# Mutating a helical minibinder against a glutamine amidotransferase domain

The starting design was an 87-residue minibinder that rested its third helix against a glutamine amidotransferase domain-containing protein from Prolixibacteraceae, with support from its first helix. All structures and binding outcomes here were computed, and none was measured.

Target sequence: MAKIVVVNNAEPGIREFAEPIVQIISDAGSTPAFIEYAECPATNLNAFDGIILSGSPQGDDIVEHHAPYFQWIKDFEKPVLGICAGHHVTGYLYGSELLRSQEPESGDFEVEIVKTDPLFNELPQKFTVRQMHNDSITVPNDFELLLTSSTCKNQLMKHKNKPLYTCQFHPEFYNHRLILNFIALCG

Starting binder sequence: GAEEKRRRLAELRVAARRRIAEILASSPDRAEEKLRAFEREVVAIVERDYADDPKKSRDNVILINLMIEYALRMHQEAREARRRARQ

Modelled complex:
Amino acid sequence: MAKIVVVNNAEPGIREFAEPIVQIISDAGSTPAFIEYAECPATNLNAFDGIILSGSPQGDDIVEHHAPYFQWIKDFEKPVLGICAGHHVTGYLYGSELLRSQEPESGDFEVEIVKTDPLFNELPQKFTVRQMHNDSITVPNDFELLLTSSTCKNQLMKHKNKPLYTCQFHPEFYNHRLILNFIALCG
Amino acid sequence: GAEEKRRRLAELRVAARRRIAEILASSPDRAEEKLRAFEREVVAIVERDYADDPKKSRDNVILINLMIEYALRMHQEAREARRRARQ
Repeated sequence: MAKIVVVNNAEPGIREFAEPIVQIISDAGSTPAFIEYAECPATNLNAFDGIILSGSPQGDDIVEHHAPYFQWIKDFEKPVLGICAGHHVTGYLYGSELLRSQEPESGDFEVEIVKTDPLFNELPQKFTVRQMHNDSITVPNDFELLLTSSTCKNQLMKHKNKPLYTCQFHPEFYNHRLILNFIALCG
Repeated sequence: GAEEKRRRLAELRVAARRRIAEILASSPDRAEEKLRAFEREVVAIVERDYADDPKKSRDNVILINLMIEYALRMHQEAREARRRARQ
């Protein structure tokens, strides 16, 4: 039974982004934990089998403020999934460029797998995702692109050498299979 | 200022959560219709009150949209679970 911590990227007490993820982990029979983003440096993260970073309603405004609390990402070797704000913070730490309002998406959009990965087990080549963002990021050198769409290039990227995945969309809405596949990597 | 806008946003979040819960309890068969109507009301308030700060306006609208979408998702999942249990 995997122990997976959900890190809340929203302000403390704003749990709308993290709570559905915690519920998905619990419903899958795994053991969820929850911490606020600022607790990361004082938490023994290696006690967990995997980590999921939630979104934030403030989008990329929080990225520079939150980045110091996420320095551990570069040295962490177990599975990590960064969702929306987690995608942006991770990209920032690895040198992504911010594309301000160039690829906005709100609502339901189709994404396409451009490189196979166990994260996509039992998912079709193209599938619908829920989007809620104005800004996007480029794929930095240490990462490779796994999902794209016609309206936003970087939908999901993976670190070339470790199980660090980040996505622009919100899989906790329609894509629980993706989160379940991530949990399977944590075993 | 910035502190007042943060306080107003916090108050708006509390009020929105309360109203969402009321709608789900009182109108489960019409939840989507009523939540969408409520969403439009709150979005209009946000856009008016933060018209002088377009980025904060958009960020707050995203928060409201997501609260509504989360509520609808959980409501739909509960309905689907009950439907499966009857089969």

Along binder helix 3, Ile62, Leu63, Asn65 and Leu66 covered a nonpolar patch formed by target Phe17, Pro57 and Met132. Further along, binder Glu69 made a salt bridge with target Arg130, binder Tyr70 lay against target Pro20, and binder Arg73 hydrogen-bonded to target His176. From helix 1, binder Arg13 and Arg17 paired with target Glu11 and Glu16, respectively.

## Lys55 to Ile and Met67 to Lys

With Lys55 to Ile and Met67 to Lys, predicted binding dropped below that of the starting design. On helix 3, binder Lys55 had sat near another positive charge, target Arg100, while binder Met67 had touched target Glu16. Removing a repulsion and offering a salt bridge sounds helpful, but the variant had no reliable pose to explain the loss or assign it to either mutation. Neither was kept.

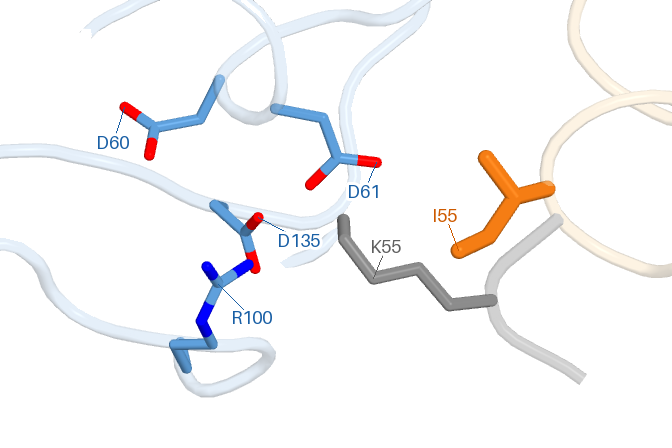
Lys55 to Ile near target Asp60, Asp61, Arg100 and Asp135, with the old side chain gray, the new one orange and target residues blue. Here and below, any dashes link polar atoms that lie close in one sampled model; the text counts only contacts that most of the models share.

## Arg17 to Asn

Under Arg17 to Asn, modelled binding was worse. The arginine had reached from binder helix 1 to form a salt bridge with target Glu16. Asparagine is shorter and neutral, so losing that pairing was the likely cause, although the variant could not be placed with confidence. The starting design stayed ahead.

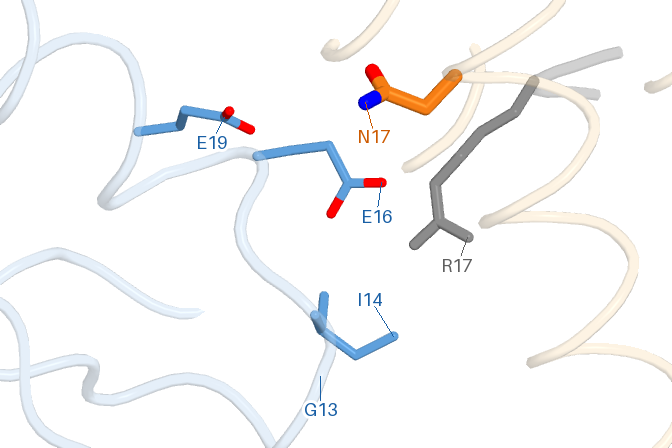
Arg17 to Asn beside target Gly13, Ile14, Glu16 and Glu19.

## Asp59 to Glu

Between the starting design and the Asp59 to Glu variant, the better predicted binder was the variant, by a wide margin. On helix 3, the aspartate had touched only target Gln58, whereas the glutamate, one methylene longer, also reached target Pro57.

The whole pose shifted too. Binder Arg13 and Lys56 gained salt bridges to target Glu16 and Glu11, respectively, binder Ile62 met target Phe17, and binder Lys55 moved clear of target Arg100. The benefit probably owed much to this reseating. This variant became the best design so far.

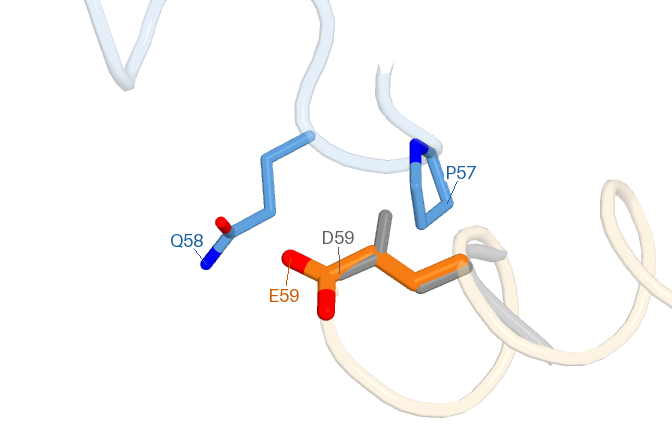
Asp59 to Glu beside target Pro57 and Gln58, with the old binder laid onto the new pose.

## Arg17 to Tyr and Leu63 to Ser

Given Arg17 to Tyr and Leu63 to Ser, computed binding fell sharply. In the shifted pose, binder Arg17 had paired with target Glu16 and Glu19, and binder Leu63 had nestled among target Ile14, Glu16, Phe17 and Pro57. Tyrosine lacks the positive charge, and serine offers little nonpolar surface. Either could have hurt, but no dependable pose emerged, and both were discarded.

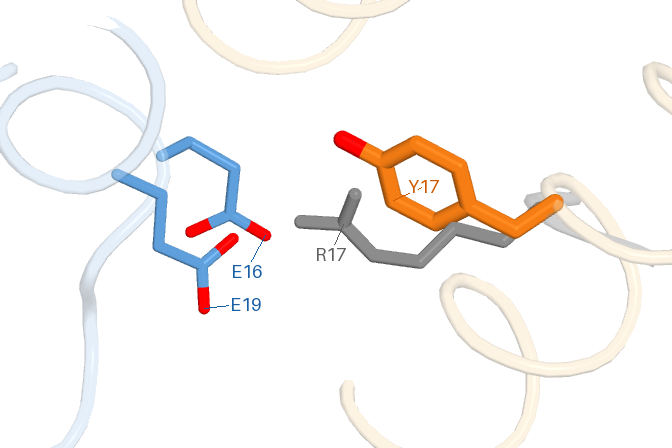
Arg17 to Tyr near target Glu16 and Glu19, with the variant laid onto the earlier design's pose.

## Arg13 to Lys and Arg48 to Glu

Under Arg13 to Lys and Arg48 to Glu, predicted binding was essentially unaffected. Lysine at binder position 13 preserved the salt bridge to target Glu16, suggesting that either long, positive side chain could serve. Binder position 48, on helix 2, had no lasting contact with the target before or after its charge was reversed. The best design so far was unchanged.

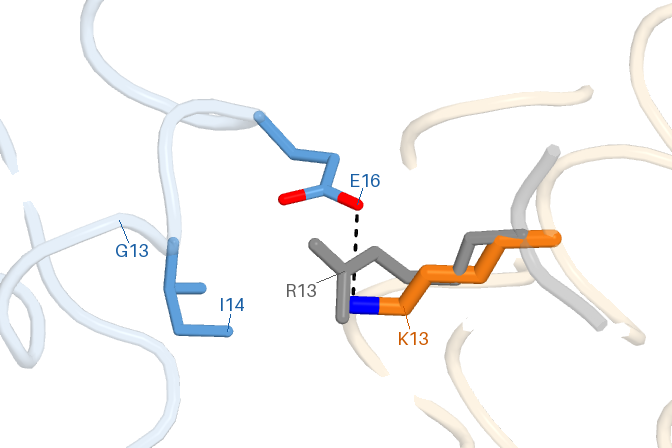
Arg13 to Lys beside target Gly13, Ile14 and Glu16.

## Lys56 to Glu

Of the best design so far and the Lys56 to Glu variant, the former was expected to bind better. Binder Lys56, on helix 3, had formed a salt bridge with target Glu11, while the glutamate found no steady partner. The bridge from binder Arg17 to target Glu19 also disappeared. A negative charge seemed poorly suited to this acidic stretch of the target, and the lysine stayed.

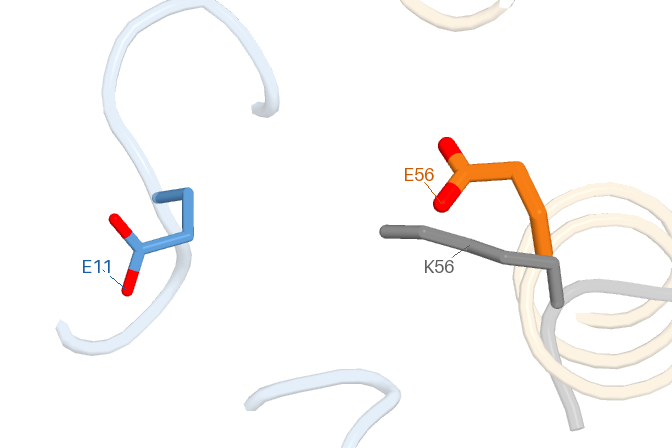
Lys56 to Glu shown with target Glu11.

## Leu63 to Val and Glu69 to Asp

With Leu63 to Val and Glu69 to Asp, modelled binding rose. Both mutations shortened a helix 3 side chain while preserving its character. Binder Val63 still touched target Ile14, Glu16 and Pro57, though no longer Phe17. Binder Asp69 kept both the salt bridge to target Arg130 and the packing against target Phe173. These contacts did not explain the gain, and neither mutation could be credited alone. Both were carried forward.

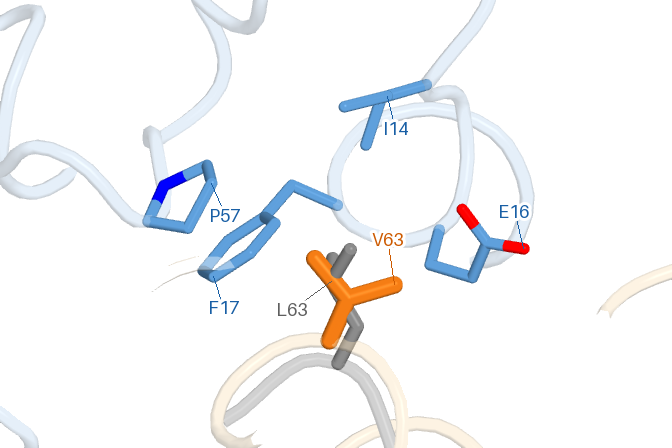
Leu63 to Val among target Ile14, Glu16, Phe17 and Pro57.

## Tyr70 to Trp

Under Tyr70 to Trp, computed binding was worse. Both rings lay against target Pro20 from binder helix 3, so the larger indole added no new partner. Its shape may have fitted less well, but the contacts left the cause open. Tyrosine was retained.

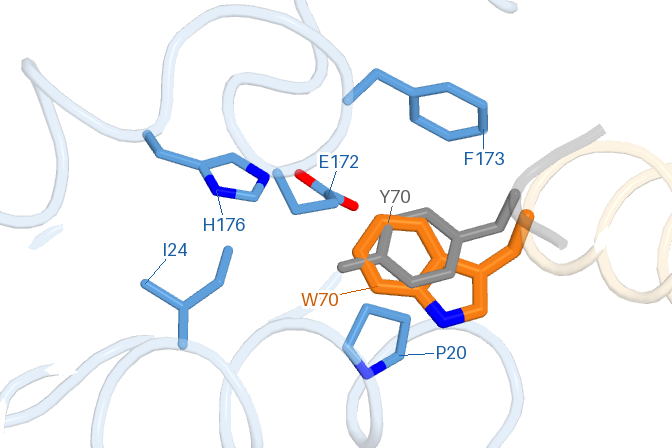
Tyr70 to Trp near target Pro20, Ile24, Glu172, Phe173 and His176.

## Arg17 to Ala

Set against the Arg17 to Ala variant, the best design so far was by far the stronger predicted binder. Alanine could not replace the salt bridge to target Glu16, and the variant's placement was uncertain. Like the earlier asparagine, it pointed to a need for a long, positive side chain at this helix 1 position, so the arginine stayed.

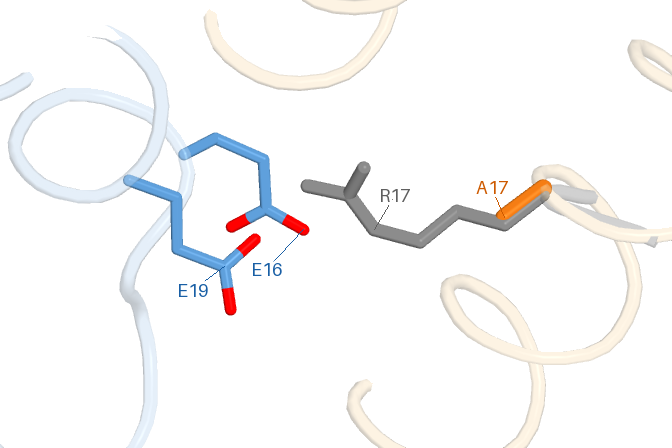
Arg17 to Ala near target Glu16 and Glu19, with the variant superimposed on the earlier design's pose.

## Arg73 to Pro

Given Arg73 to Pro, expected binding dropped steeply. Binder Arg73 had hydrogen-bonded to the backbone of target Phe173 and leaned on target Tyr174, and proline kept only the latter contact. Proline also lacks the backbone NH needed for helical hydrogen bonding, so it may have distorted helix 3 where it met the target. It was not kept.

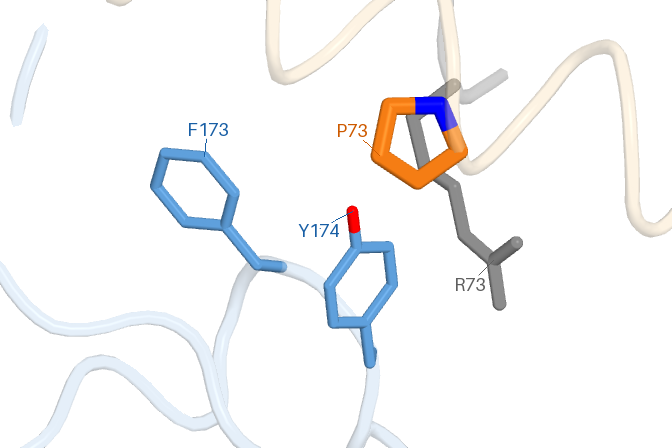
Arg73 to Pro beside target Phe173 and Tyr174.

## Arg73 to Val

Under Arg73 to Val, predicted binding was better. Valine also gave up the hydrogen bond, but it packed against both target Phe173 and Tyr174. Nearby, binder Tyr70 gained contact with target Glu172 and binder Met74 with target Phe173, although binder Ile62 lost target Phe17.

A compact nonpolar side chain apparently suited these two aromatic residues. This also suggested that proline's problem lay in its backbone more than in the missing bond to the target. Val73 joined the best design so far.

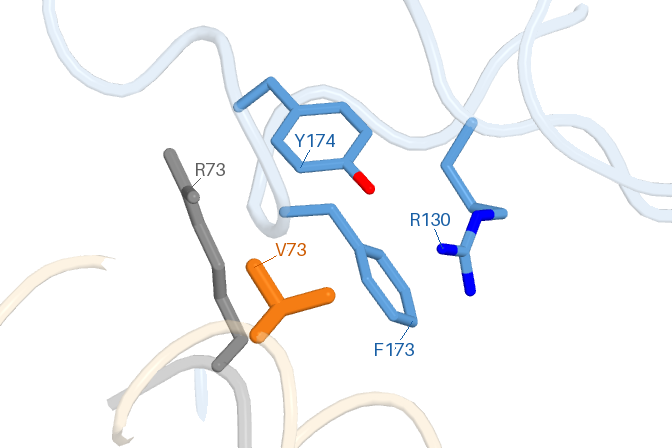
Arg73 to Val beside target Arg130, Phe173 and Tyr174.

## Val63 to Glu

Between the best design so far and the Val63 to Glu variant, the former was modelled to bind far better. Binder Val63 had sat against target Ile14, Glu16 and Pro57. A glutamate there would bring a carboxylate into a partly nonpolar site beside another acid. That was a plausible penalty, though no trustworthy pose was available to check it. Valine remained.

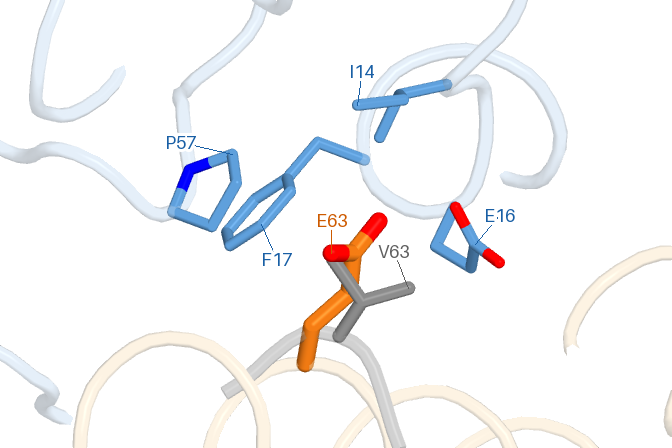
Val63 to Glu among target Ile14, Glu16, Phe17 and Pro57.

## Leu9 to Phe and Leu66 to Tyr

With Leu9 to Phe and Leu66 to Tyr, computed binding rose. On helix 1, binder Leu9 had made no consistent target contact, whereas phenylalanine reached target Ile14. On helix 3, binder Tyr66 kept the leucine's contacts with target Glu16, Phe17, Met132 and Phe173, and added target Pro20 and Glu172, hydrogen-bonding to the latter. Tyrosine can serve such a mixed site because its ring packs while its hydroxyl donates a hydrogen bond.

Binder Tyr70 also gained a hydrogen bond to the backbone of target Glu172, while binder Glu59 lost touch with target Pro57. Either mutation could have contributed, and both were carried forward.

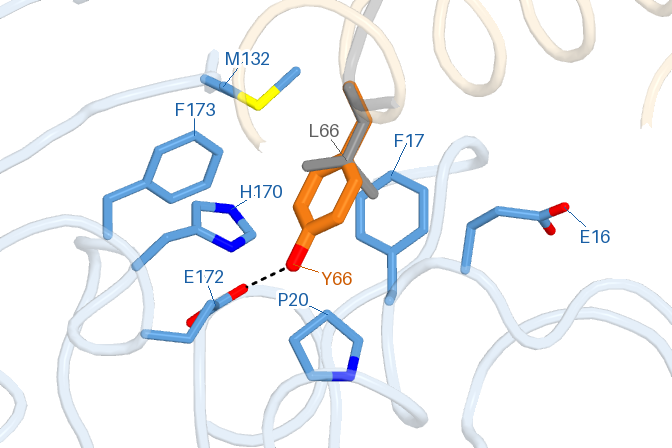
Leu66 to Tyr among target Glu16, Phe17, Pro20, Met132, Glu172 and Phe173.

## Glu59 to Gln and Tyr66 to Trp

Under Glu59 to Gln and Tyr66 to Trp, predicted binding was about the same. Binder Gln59 still touched target Gln58 but no longer put a negative charge near target Glu11 and Asp61. Binder Trp66 traded the hydrogen bond to target Glu172 for one to the backbone of target Glu16, and touched target His170 in place of Pro20. The mutations may each have been neutral or may have offset one another. Neither was adopted.

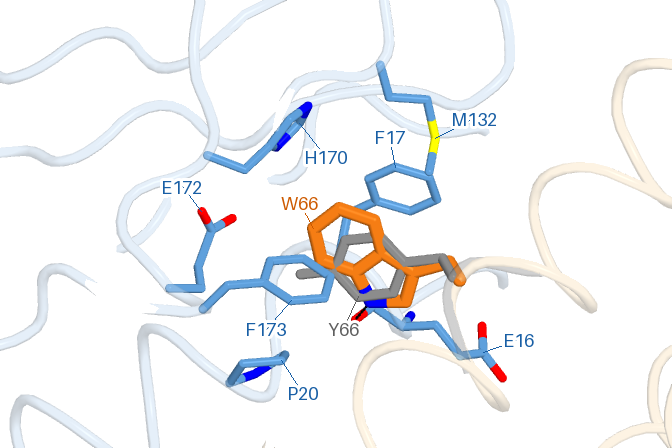
Tyr66 to Trp among target Glu16, Phe17, Pro20, His170 and Glu172.

## Ile62 to Tyr

Of the best design so far and the Ile62 to Tyr variant, neither was clearly the better predicted binder. On helix 3, the isoleucine had touched only target Pro57. Tyrosine added target Phe17 and Met132, including a hydrogen bond to the methionine's backbone. Binder Glu59 regained target Pro57, but binder Tyr66 lost target Pro20. The broader contact brought no evident benefit, and isoleucine stayed.

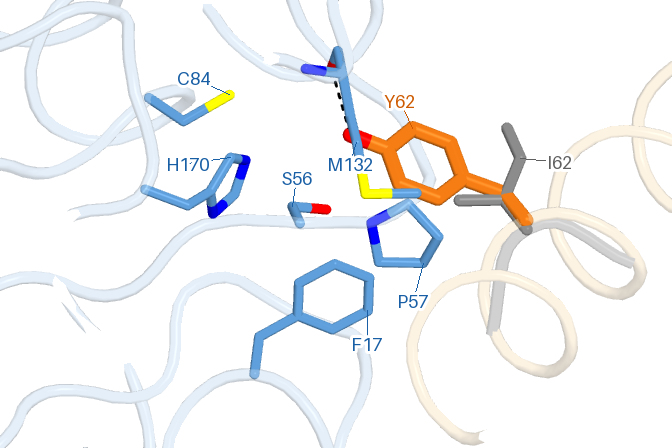
Ile62 to Tyr near target Phe17, Pro57, Met132 and His170.

## Arg13 to His and Tyr66 to Leu

Given Arg13 to His and Tyr66 to Leu, modelled binding fell a long way. Binder Arg13 had made a salt bridge with target Glu16 and a hydrogen bond to the backbone of target Gly13. Histidine, shorter and mostly neutral, only touched and hydrogen-bonded to that glutamate. Leucine at binder position 66 lost target Pro20 and Glu172.

Elsewhere, binder Phe9 left target Ile14, binder Met74 left target Phe173, and binder Tyr70 lost its hydrogen bond to target Glu172. Both helices seemed to have loosened, but the damage could not be divided between the mutations. Both were discarded.

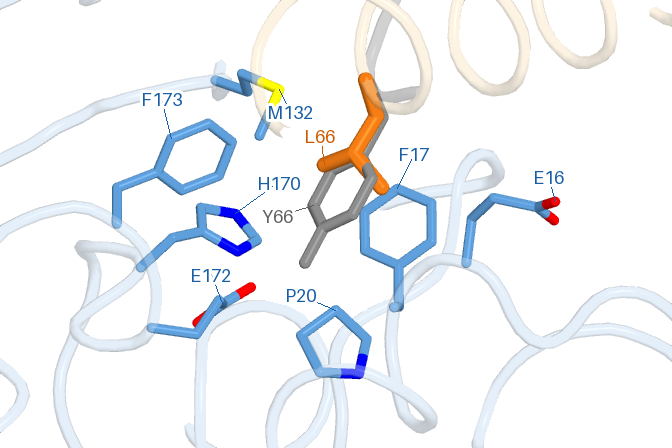
Tyr66 to Leu among target Glu16, Phe17, Pro20, Met132, Glu172 and Phe173.

## The final design

The overall best was the variant that added Leu9 to Phe and Leu66 to Tyr to the earlier Asp59 to Glu, Leu63 to Val, Glu69 to Asp and Arg73 to Val. It was predicted to bind far better than the starting design, with a confidently modelled interface.

Final binder sequence: GAEEKRRRFAELRVAARRRIAEILASSPDRAEEKLRAFEREVVAIVERDYADDPKKSRENVIVINYMIDYALVMHQEAREARRRARQ

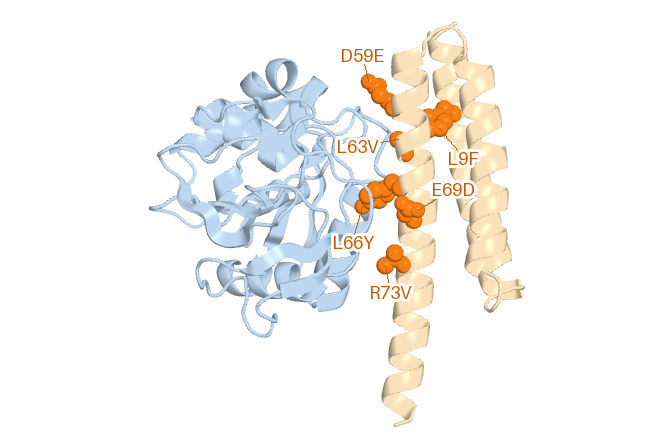
The whole final complex, with the target pale blue, the binder pale orange and side chains that differ from the start as orange spheres.

## What this target wants from a binder

The predictions favored long, positive side chains at binder positions 13, 17 and 56, facing target Glu11 and Glu16. The evidence was strongest for binder Arg17, while lysine appeared acceptable at position 13.

Along binder helix 3, they favored glutamate over aspartate at 59, a nonpolar residue at 63, tyrosine over tryptophan at 70, and valine at 73 against target Phe173 and Tyr174. Paired mutations gave less direct support for an aromatic hydrogen-bond donor at 66 near target Phe17 and Glu172, aspartate at 69 facing target Arg130, and phenylalanine at 9 on helix 1 against target Ile14.

The predictions argued against removing the charge at binder position 17, reversing it at 56, putting an acid at 63, or placing proline in the helix at 73. Extra bulk alone was not rewarded at either 62 or 70.